# Shaping a nanobody against a bacterial SnoaL-like protein

The target is a bacterial protein containing a SnoaL-like domain. Its binding site consists largely of alanine-rich helical surface, bordered by loops and strands that supply polar and acidic groups.

Target sequence: MALDPQAIERMSADYTEAWNSGDPAKVASFYAPDAGIVINKGDPHMGTAAMQAMVAGFYAAVPDLELTCDGVLVAGDHAVFQWTFTGHDTETKNPLRVSGWEEWDLGPDLKVKASRGWFDAEDYARQIAGE

Starting nanobody: EVQLVESGGGLVQPGRSLTLSCAASGFTISFARMGWYRQAPGKQRELVAAIGPGYTIYADSVKGRFTISRDNAKNSIYLQMNSLRPEDTALYYCAAYEAIDNELKEYWGQGTQVTVSS

Structure prediction before any mutation:
Amino acid sequence: MALDPQAIERMSADYTEAWNSGDPAKVASFYAPDAGIVINKGDPHMGTAAMQAMVAGFYAAVPDLELTCDGVLVAGDHAVFQWTFTGHDTETKNPLRVSGWEEWDLGPDLKVKASRGWFDAEDYARQIAGE
Amino acid sequence: EVQLVESGGGLVQPGRSLTLSCAASGFTISFARMGWYRQAPGKQRELVAAIGPGYTIYADSVKGRFTISRDNAKNSIYLQMNSLRPEDTALYYCAAYEAIDNELKEYWGQGTQVTVSS
Repeated sequence: MALDPQAIERMSADYTEAWNSGDPAKVASFYAPDAGIVINKGDPHMGTAAMQAMVAGFYAAVPDLELTCDGVLVAGDHAVFQWTFTGHDTETKNPLRVSGWEEWDLGPDLKVKASRGWFDAEDYARQIAGE
Repeated sequence: EVQLVESGGGLVQPGRSLTLSCAASGFTISFARMGWYRQAPGKQRELVAAIGPGYTIYADSVKGRFTISRDNAKNSIYLQMNSLRPEDTALYYCAAYEAIDNELKEYWGQGTQVTVSS
């Protein structure tokens, strides 16, 4: 089922703003109630509570996290949301600039039904350490 | 009240293995930034390994020998320590970080001693 790419682009901008609000519930509202998320091929986490916990975990690791949408690639009811976040690691205080993407399976209501997130974890770890 | 309780330390010979456990109560660890730190006598506390959403971090000195893991059902993290060396001797601490209302909260355990000696 093909969705309107311009609607997906608008949703992506709103999603970015939700991340920058600092409110995990606002971010979670973009996901269907039974949505699943996988990060870097990890175990899937299911449901609204898991989405809020995922977002809160990033805020705890990077208290000044700022997200930018670098682009959105749309194919029917699938999209790739490309992002960069900046901030400082909560412990080492070293600056971070991490890029990645989320692969979205979208419903007709533009809620994310499934998300697969990807980023270079080794590069992130090097930045945390100040390398 | 949040508590972190380490266990699994002990005296072992070089080349052997130990598993440290850290049980959390008072908060749910599912996506928390948590880690293992160690402090040898006369030295500063240093990061050994950390775990967060979709990533793990290892100090260079333990990379390839230690593995951090999380068991959400037991609300615990673990440190599997293989090929132990005398320089791994230290008091090992579990730590967790939580963001509440734009405030960072740090939680620390009491530590568990690991001694690697012939």

Nothing here is measured: every structure and every effect on binding is a model's prediction. Numbering runs sequentially along each chain rather than by an antibody scheme, and residues belong to the binder unless marked as the target's.

Each candidate is compared with the parent sequence, the best design so far.

## Candidate 1

Q: Does changing alanine 99 to tyrosine help or hurt predicted binding?

A: It helps greatly. In CDR3, Ala99 touches only target Ala60. Tyrosine also reaches target Pro24, Ala56 and Tyr59 and hydrogen-bonds to the backbone of target Gly22, apparently filling unused space while anchoring its polar tip. This becomes the parent sequence.

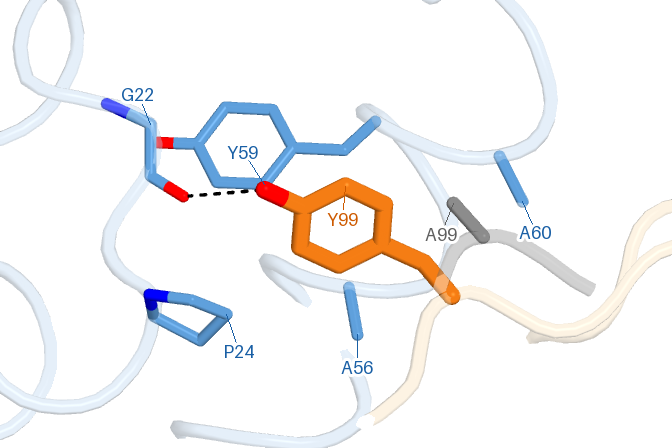
Alanine 99 (gray) to tyrosine (orange), with target Gly22, Pro24, Ala56, Tyr59 and Ala60 in blue. In every panel, a dashed line is a polar contact in that particular model; the description keeps to bonds found in a majority of the models.

## Candidate 2

Q: Would changing tyrosines 97 and 99 to tryptophan give better or worse binding?

A: Neither; predicted binding is about the same. Trp99 keeps the hydrogen bond and adds target Pro63, while Trp97 adds target Glu91 alongside Thr90. The larger rings fit without evident benefit, so the parent sequence stays.

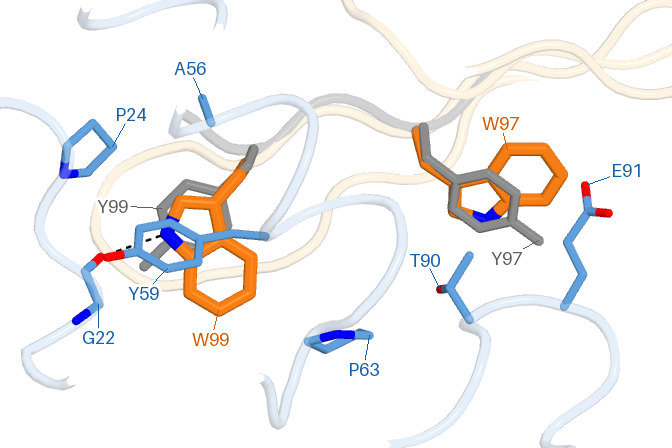
Tyrosines 97 and 99 to tryptophan, near target Gly22, Pro63, Thr90 and Glu91.

## Candidate 3

Q: Would changing proline 53 to valine and leucine 104 to valine compromise the binder's hold?

A: Unlikely; the hold is predicted to tighten. In CDR2, Val53 keeps target Gly57 and Phe58 and adds Ile39. In CDR3, Val104 keeps target Ala60 and adds Pro63. Either change could improve the nonpolar fit, and both enter the parent sequence.

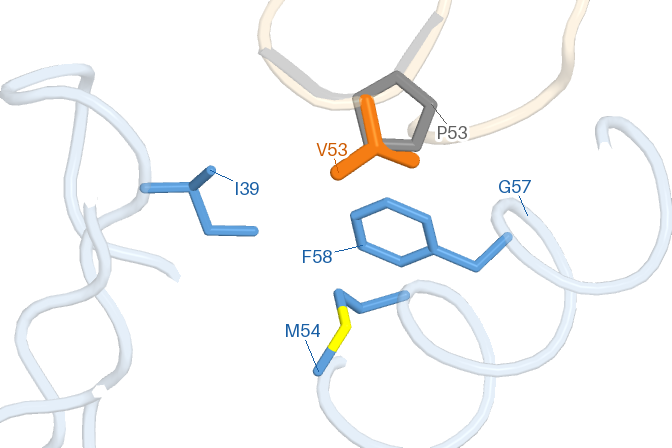
Proline 53 to valine, near target Ile39, Gly57 and Phe58.

## Candidate 4

Q: Is changing arginine 33 to glutamine and tyrosine 99 to aspartate likely to hurt the interaction?

A: Yes, severely, the model predicts. No reliable bound arrangement emerges. Plausible causes are the loss of Arg33's salt bridge to target Asp89 and the replacement of a well-packed ring with a charge.

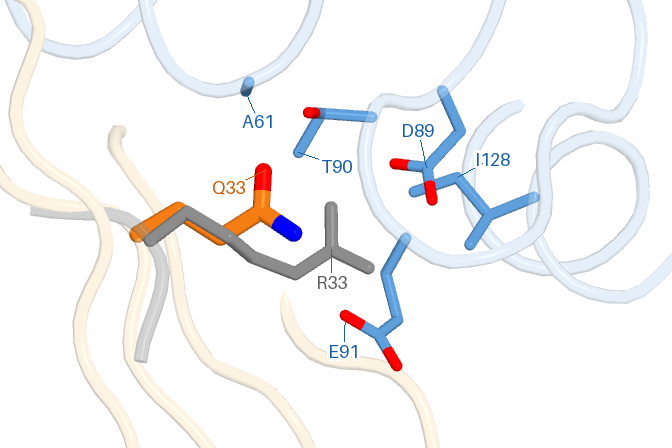
Arginine 33 to glutamine, near target Ala61 and Asp89.

## Candidate 5

Q: Does changing tyrosine 97 to phenylalanine make a stronger or weaker binder?

A: Neither; computed binding is comparable. Both rings rest against target Thr90 and Glu91, suggesting that the hydroxyl is dispensable. The parent sequence keeps tyrosine.

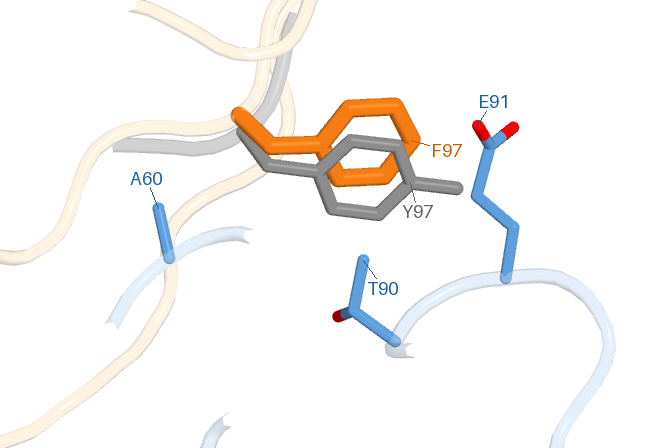
Tyrosine 97 to phenylalanine, beside target Thr90 and Glu91.

## Candidate 6

Q: What does changing valine 53 to threonine do to affinity?

A: Nothing meaningful; predicted affinity holds steady. Threonine loses target Gly57 but retains Ile39 and Phe58, probably because it shares valine's branched shape. Valine stays.

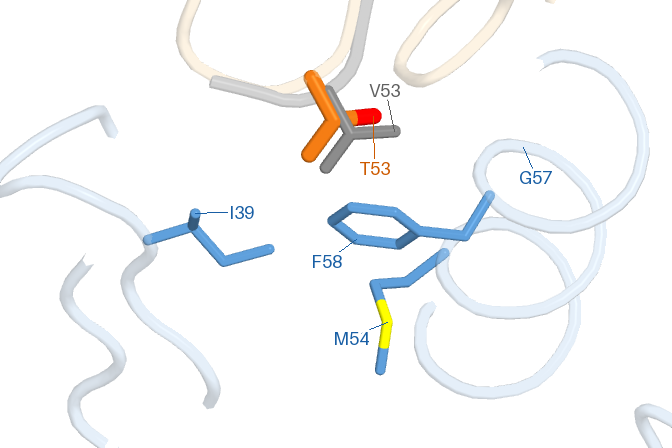
Valine 53 to threonine, near target Ile39, Gly57 and Phe58.

## Candidate 7

Q: Does changing phenylalanine 31 to tryptophan and tyrosine 97 to glutamate help or hurt?

A: It hurts predicted binding badly. In CDR1, Trp31 gains target Ile39 and a hydrogen bond to the backbone of target Ala50. Glu97, however, gives up the ring's packing and brings negative charge near target Glu91. Repulsion is plausible, though tryptophan's bulk may also contribute.

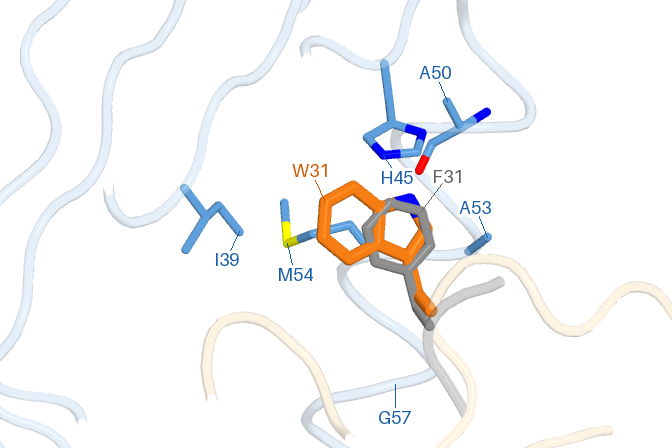
Phenylalanine 31 to tryptophan, near target Ile39, His45 and Ala50.

## Candidate 8

Q: Would changing tyrosine 55 to proline and tyrosine 99 to leucine give better or worse binding?

A: Far worse than the parent sequence, by prediction. Leu99 loses the hydrogen bond and retains only target Tyr59. Pro55 touches more of the target helix around Tyr124, but neighboring Gly54 loses its backbone hydrogen bond to target Asn40. Either loop could account for the decline.

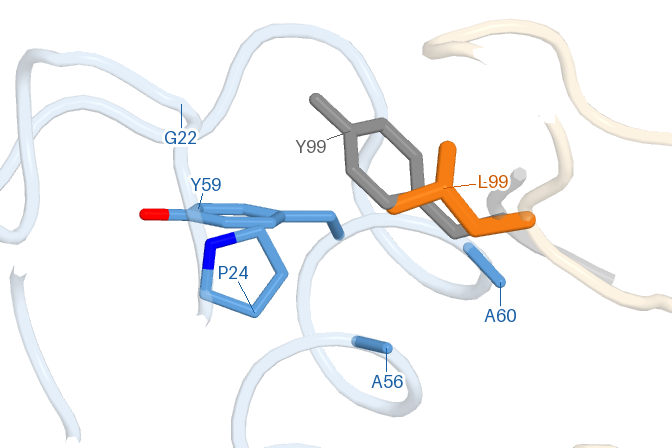
Tyrosine 99 to leucine, near target Gly22, Pro24 and Tyr59.

## Candidate 9

Q: Would changing tyrosine 97 to lysine compromise the binder's hold?

A: Yes, the predicted hold weakens. Lysine keeps target Thr90 but loses Glu91, forming no salt bridge there despite the opposite charges. A flexible, charged chain seems a poor substitute for the ring, even with a new salt bridge from Lys63 to target Glu131.

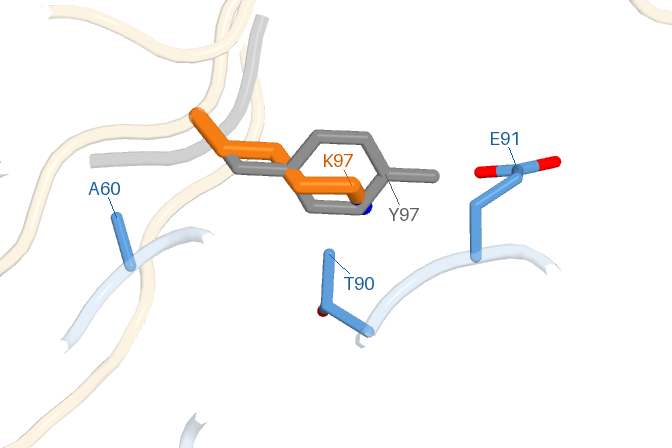
Tyrosine 97 to lysine, beside target Thr90 and Glu91.

## Candidate 10

Q: Is changing arginine 33 to tyrosine likely to hurt the interaction?

A: Yes, the modelled interaction suffers. Tyrosine still touches target Ala61 but cannot replace the salt bridge to target Asp89. The binder shifts, and new contacts, including Arg45 pairing with target Glu91, apparently fail to compensate.

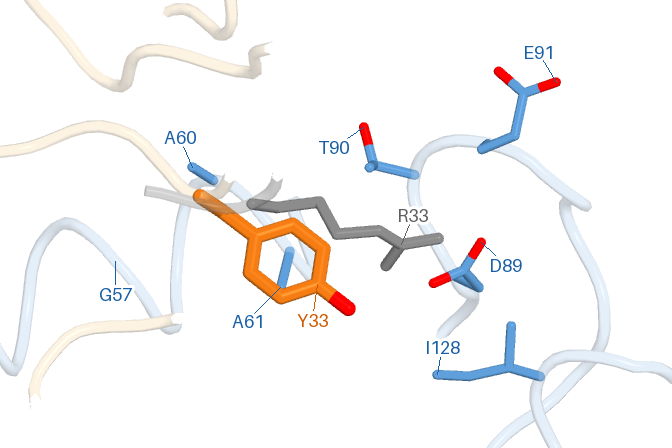
Arginine 33 to tyrosine, near target Ala61, Asp89 and Glu91.

## Candidate 11

Q: Does changing asparagine 102 to serine make a stronger or weaker binder?

A: Neither; the prediction is much as before. Both small polar residues merely graze target Gly22, so this CDR3 position seems to contribute little. Asparagine stays.

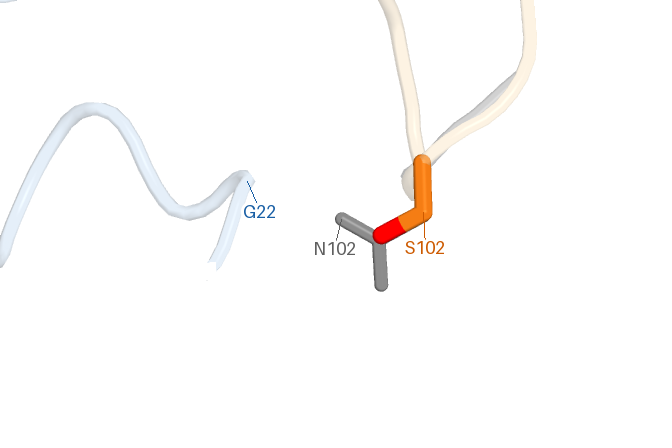
Asparagine 102 to serine, near target Gly22.

## Candidate 12

Q: What does changing tyrosine 55 to glycine do to affinity?

A: It lowers predicted affinity. The ring's contacts with target Tyr124 and Ile128 vanish, as does Gly54's hydrogen bond to target Asn40. Tyrosine may both cover the helix and steady CDR2.

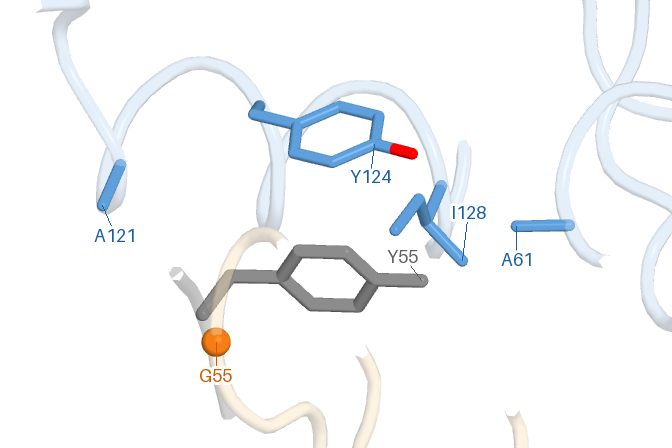
Tyrosine 55 to glycine, near target Tyr124 and Ile128.

## Candidate 13

Q: Does changing tyrosine 97 to glutamine and tyrosine 99 to isoleucine help or hurt?

A: It is predicted to hurt greatly. The binder cannot be placed with confidence, so its new contacts are unknown. Removing both rings presumably costs CDR3 much of its packing, along with the hydrogen bond to target Gly22.

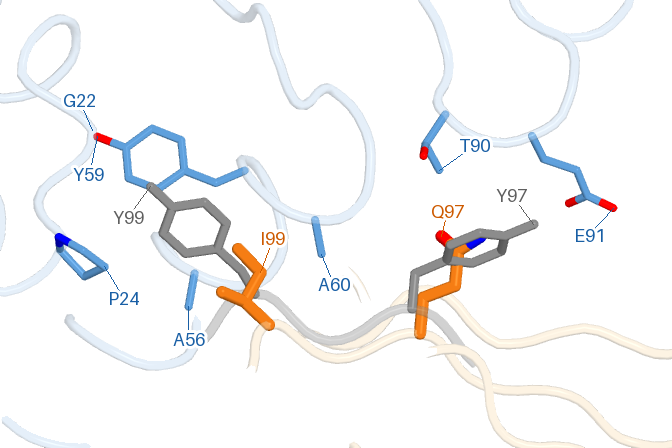
Tyrosine 97 to glutamine and tyrosine 99 to isoleucine, near target Gly22, Tyr59 and Thr90.

## Candidate 14

Q: Would changing phenylalanine 31 to leucine and tyrosine 97 to phenylalanine give better or worse binding?

A: Worse, according to the model. Leu31 loses target Ala50, while Phe97 preserves tyrosine's contacts. Since Phe97 alone is neutral, leucine or the combination is the likely cause.

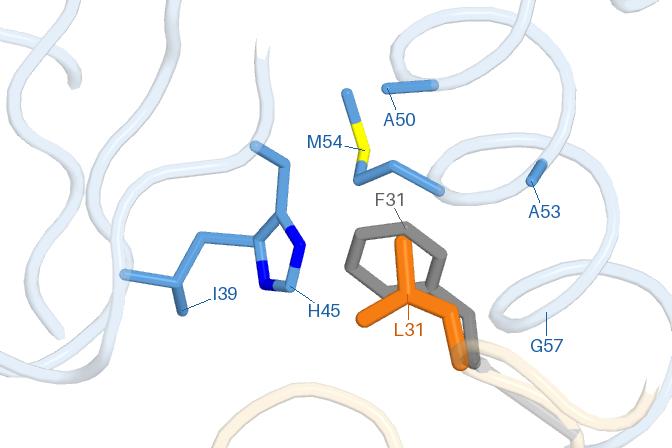
Phenylalanine 31 to leucine, near target His45, Ala50 and Met54.

## Candidate 15

Q: Would changing isoleucine 100 to valine compromise the binder's hold?

A: Unlikely; the hold is expected to stay the same. Neither residue makes lasting contact with the target, so trimming one carbon has little to disturb. Isoleucine stays.

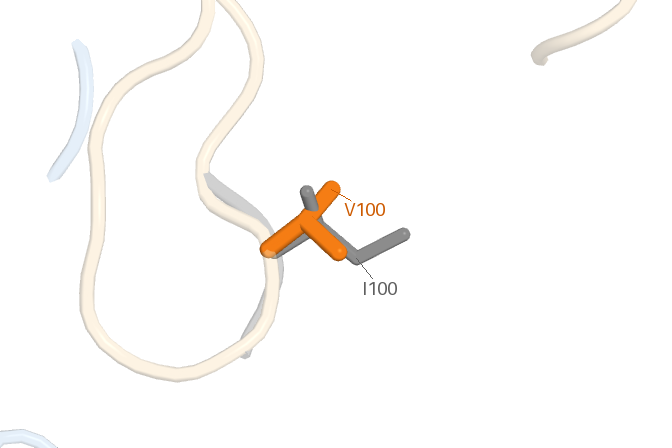
Isoleucine 100 to valine, with no target residue close enough to draw.

## Candidate 16

Q: Is changing phenylalanine 31 to glutamine likely to hurt the interaction?

A: No, the predicted interaction is about the same. Glutamine keeps target His45, Ala53 and Met54 and loses Ala50, just as leucine does, so that lost contact does not explain candidate 14. Phenylalanine stays.

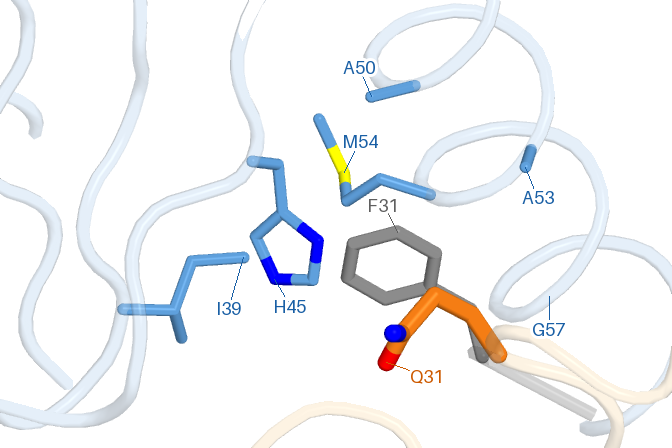
Phenylalanine 31 to glutamine, near target His45, Ala53 and Met54.

## Candidate 17

Q: Does changing arginine 33 to methionine and valine 53 to phenylalanine make a stronger or weaker binder?

A: Much weaker, by prediction. Met33 touches target Ala61 and Glu91 but forfeits the salt bridge. Phe53 retains only target Phe58, and Gly54 loses its hydrogen bond. Lost charge and excess bulk may both matter.

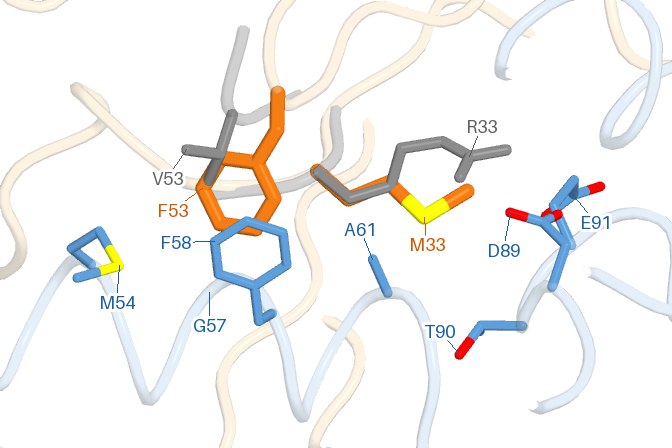
Arginine 33 to methionine and valine 53 to phenylalanine, near target Phe58, Ala61 and Asp89.

## Candidate 18

Q: What does changing phenylalanine 31 to glycine and tyrosine 97 to valine do to affinity?

A: Nothing meaningful; computed affinity holds steady. Gly31 only brushes the surface that the ring covers, and Val97 trades target Thr90 and Glu91 for Ala60. Val53 picks up target His45 and Met54, which may compensate. The parent sequence stays.

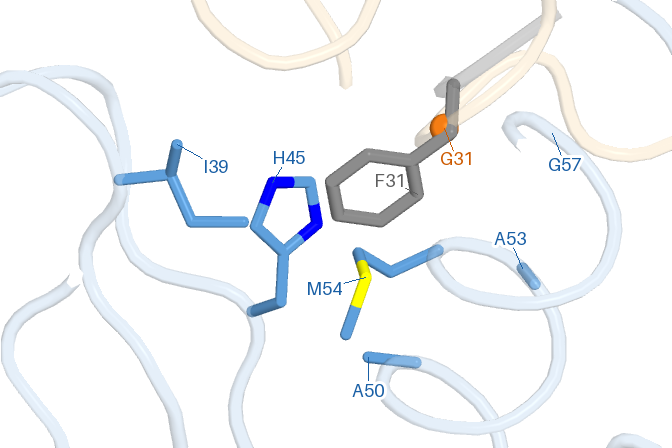
Phenylalanine 31 to glycine, near target His45, Ala53 and Met54.

## What this target wants from a binder

The best design is candidate 3, predicted to bind far better than the start. It carries alanine 99 to tyrosine, proline 53 to valine and leucine 104 to valine.

Final sequence: EVQLVESGGGLVQPGRSLTLSCAASGFTISFARMGWYRQAPGKQRELVAAIGVGYTIYADSVKGRFTISRDNAKNSIYLQMNSLRPEDTALYYCAAYEYIDNEVKEYWGQGTQVTVSS

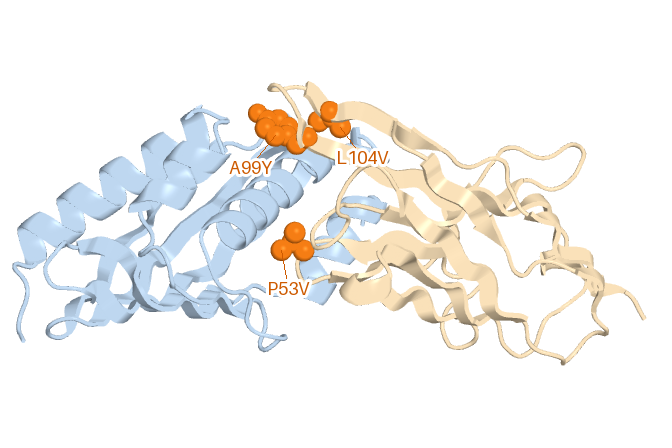
The final complex, with the target pale blue, the binder pale orange and the changed side chains as orange spheres.

The predictions favor a large, hydrogen-bonding aromatic at position 99, arginine at 33 to pair with target Asp89, and tyrosine at 55 against target Tyr124 and Ile128. They also favor a compact branched residue at 53 and an intact bond from Gly54 to target Asn40. Valine fits at 104, though its benefit is not separated from that of Val53.

Position 97 accepts aromatics, and valine when paired with Gly31, but both candidates with a charge there fare poorly. Position 31 can do without its ring, although leucine and tryptophan appear in unfavorable pairs. Conservative changes at 100 and 102 matter little.

The predictions argue against removing the charge at 33 or the ring at 55 and, on the evidence of paired changes, against aliphatic or acidic residues at 99 and bulk at 53.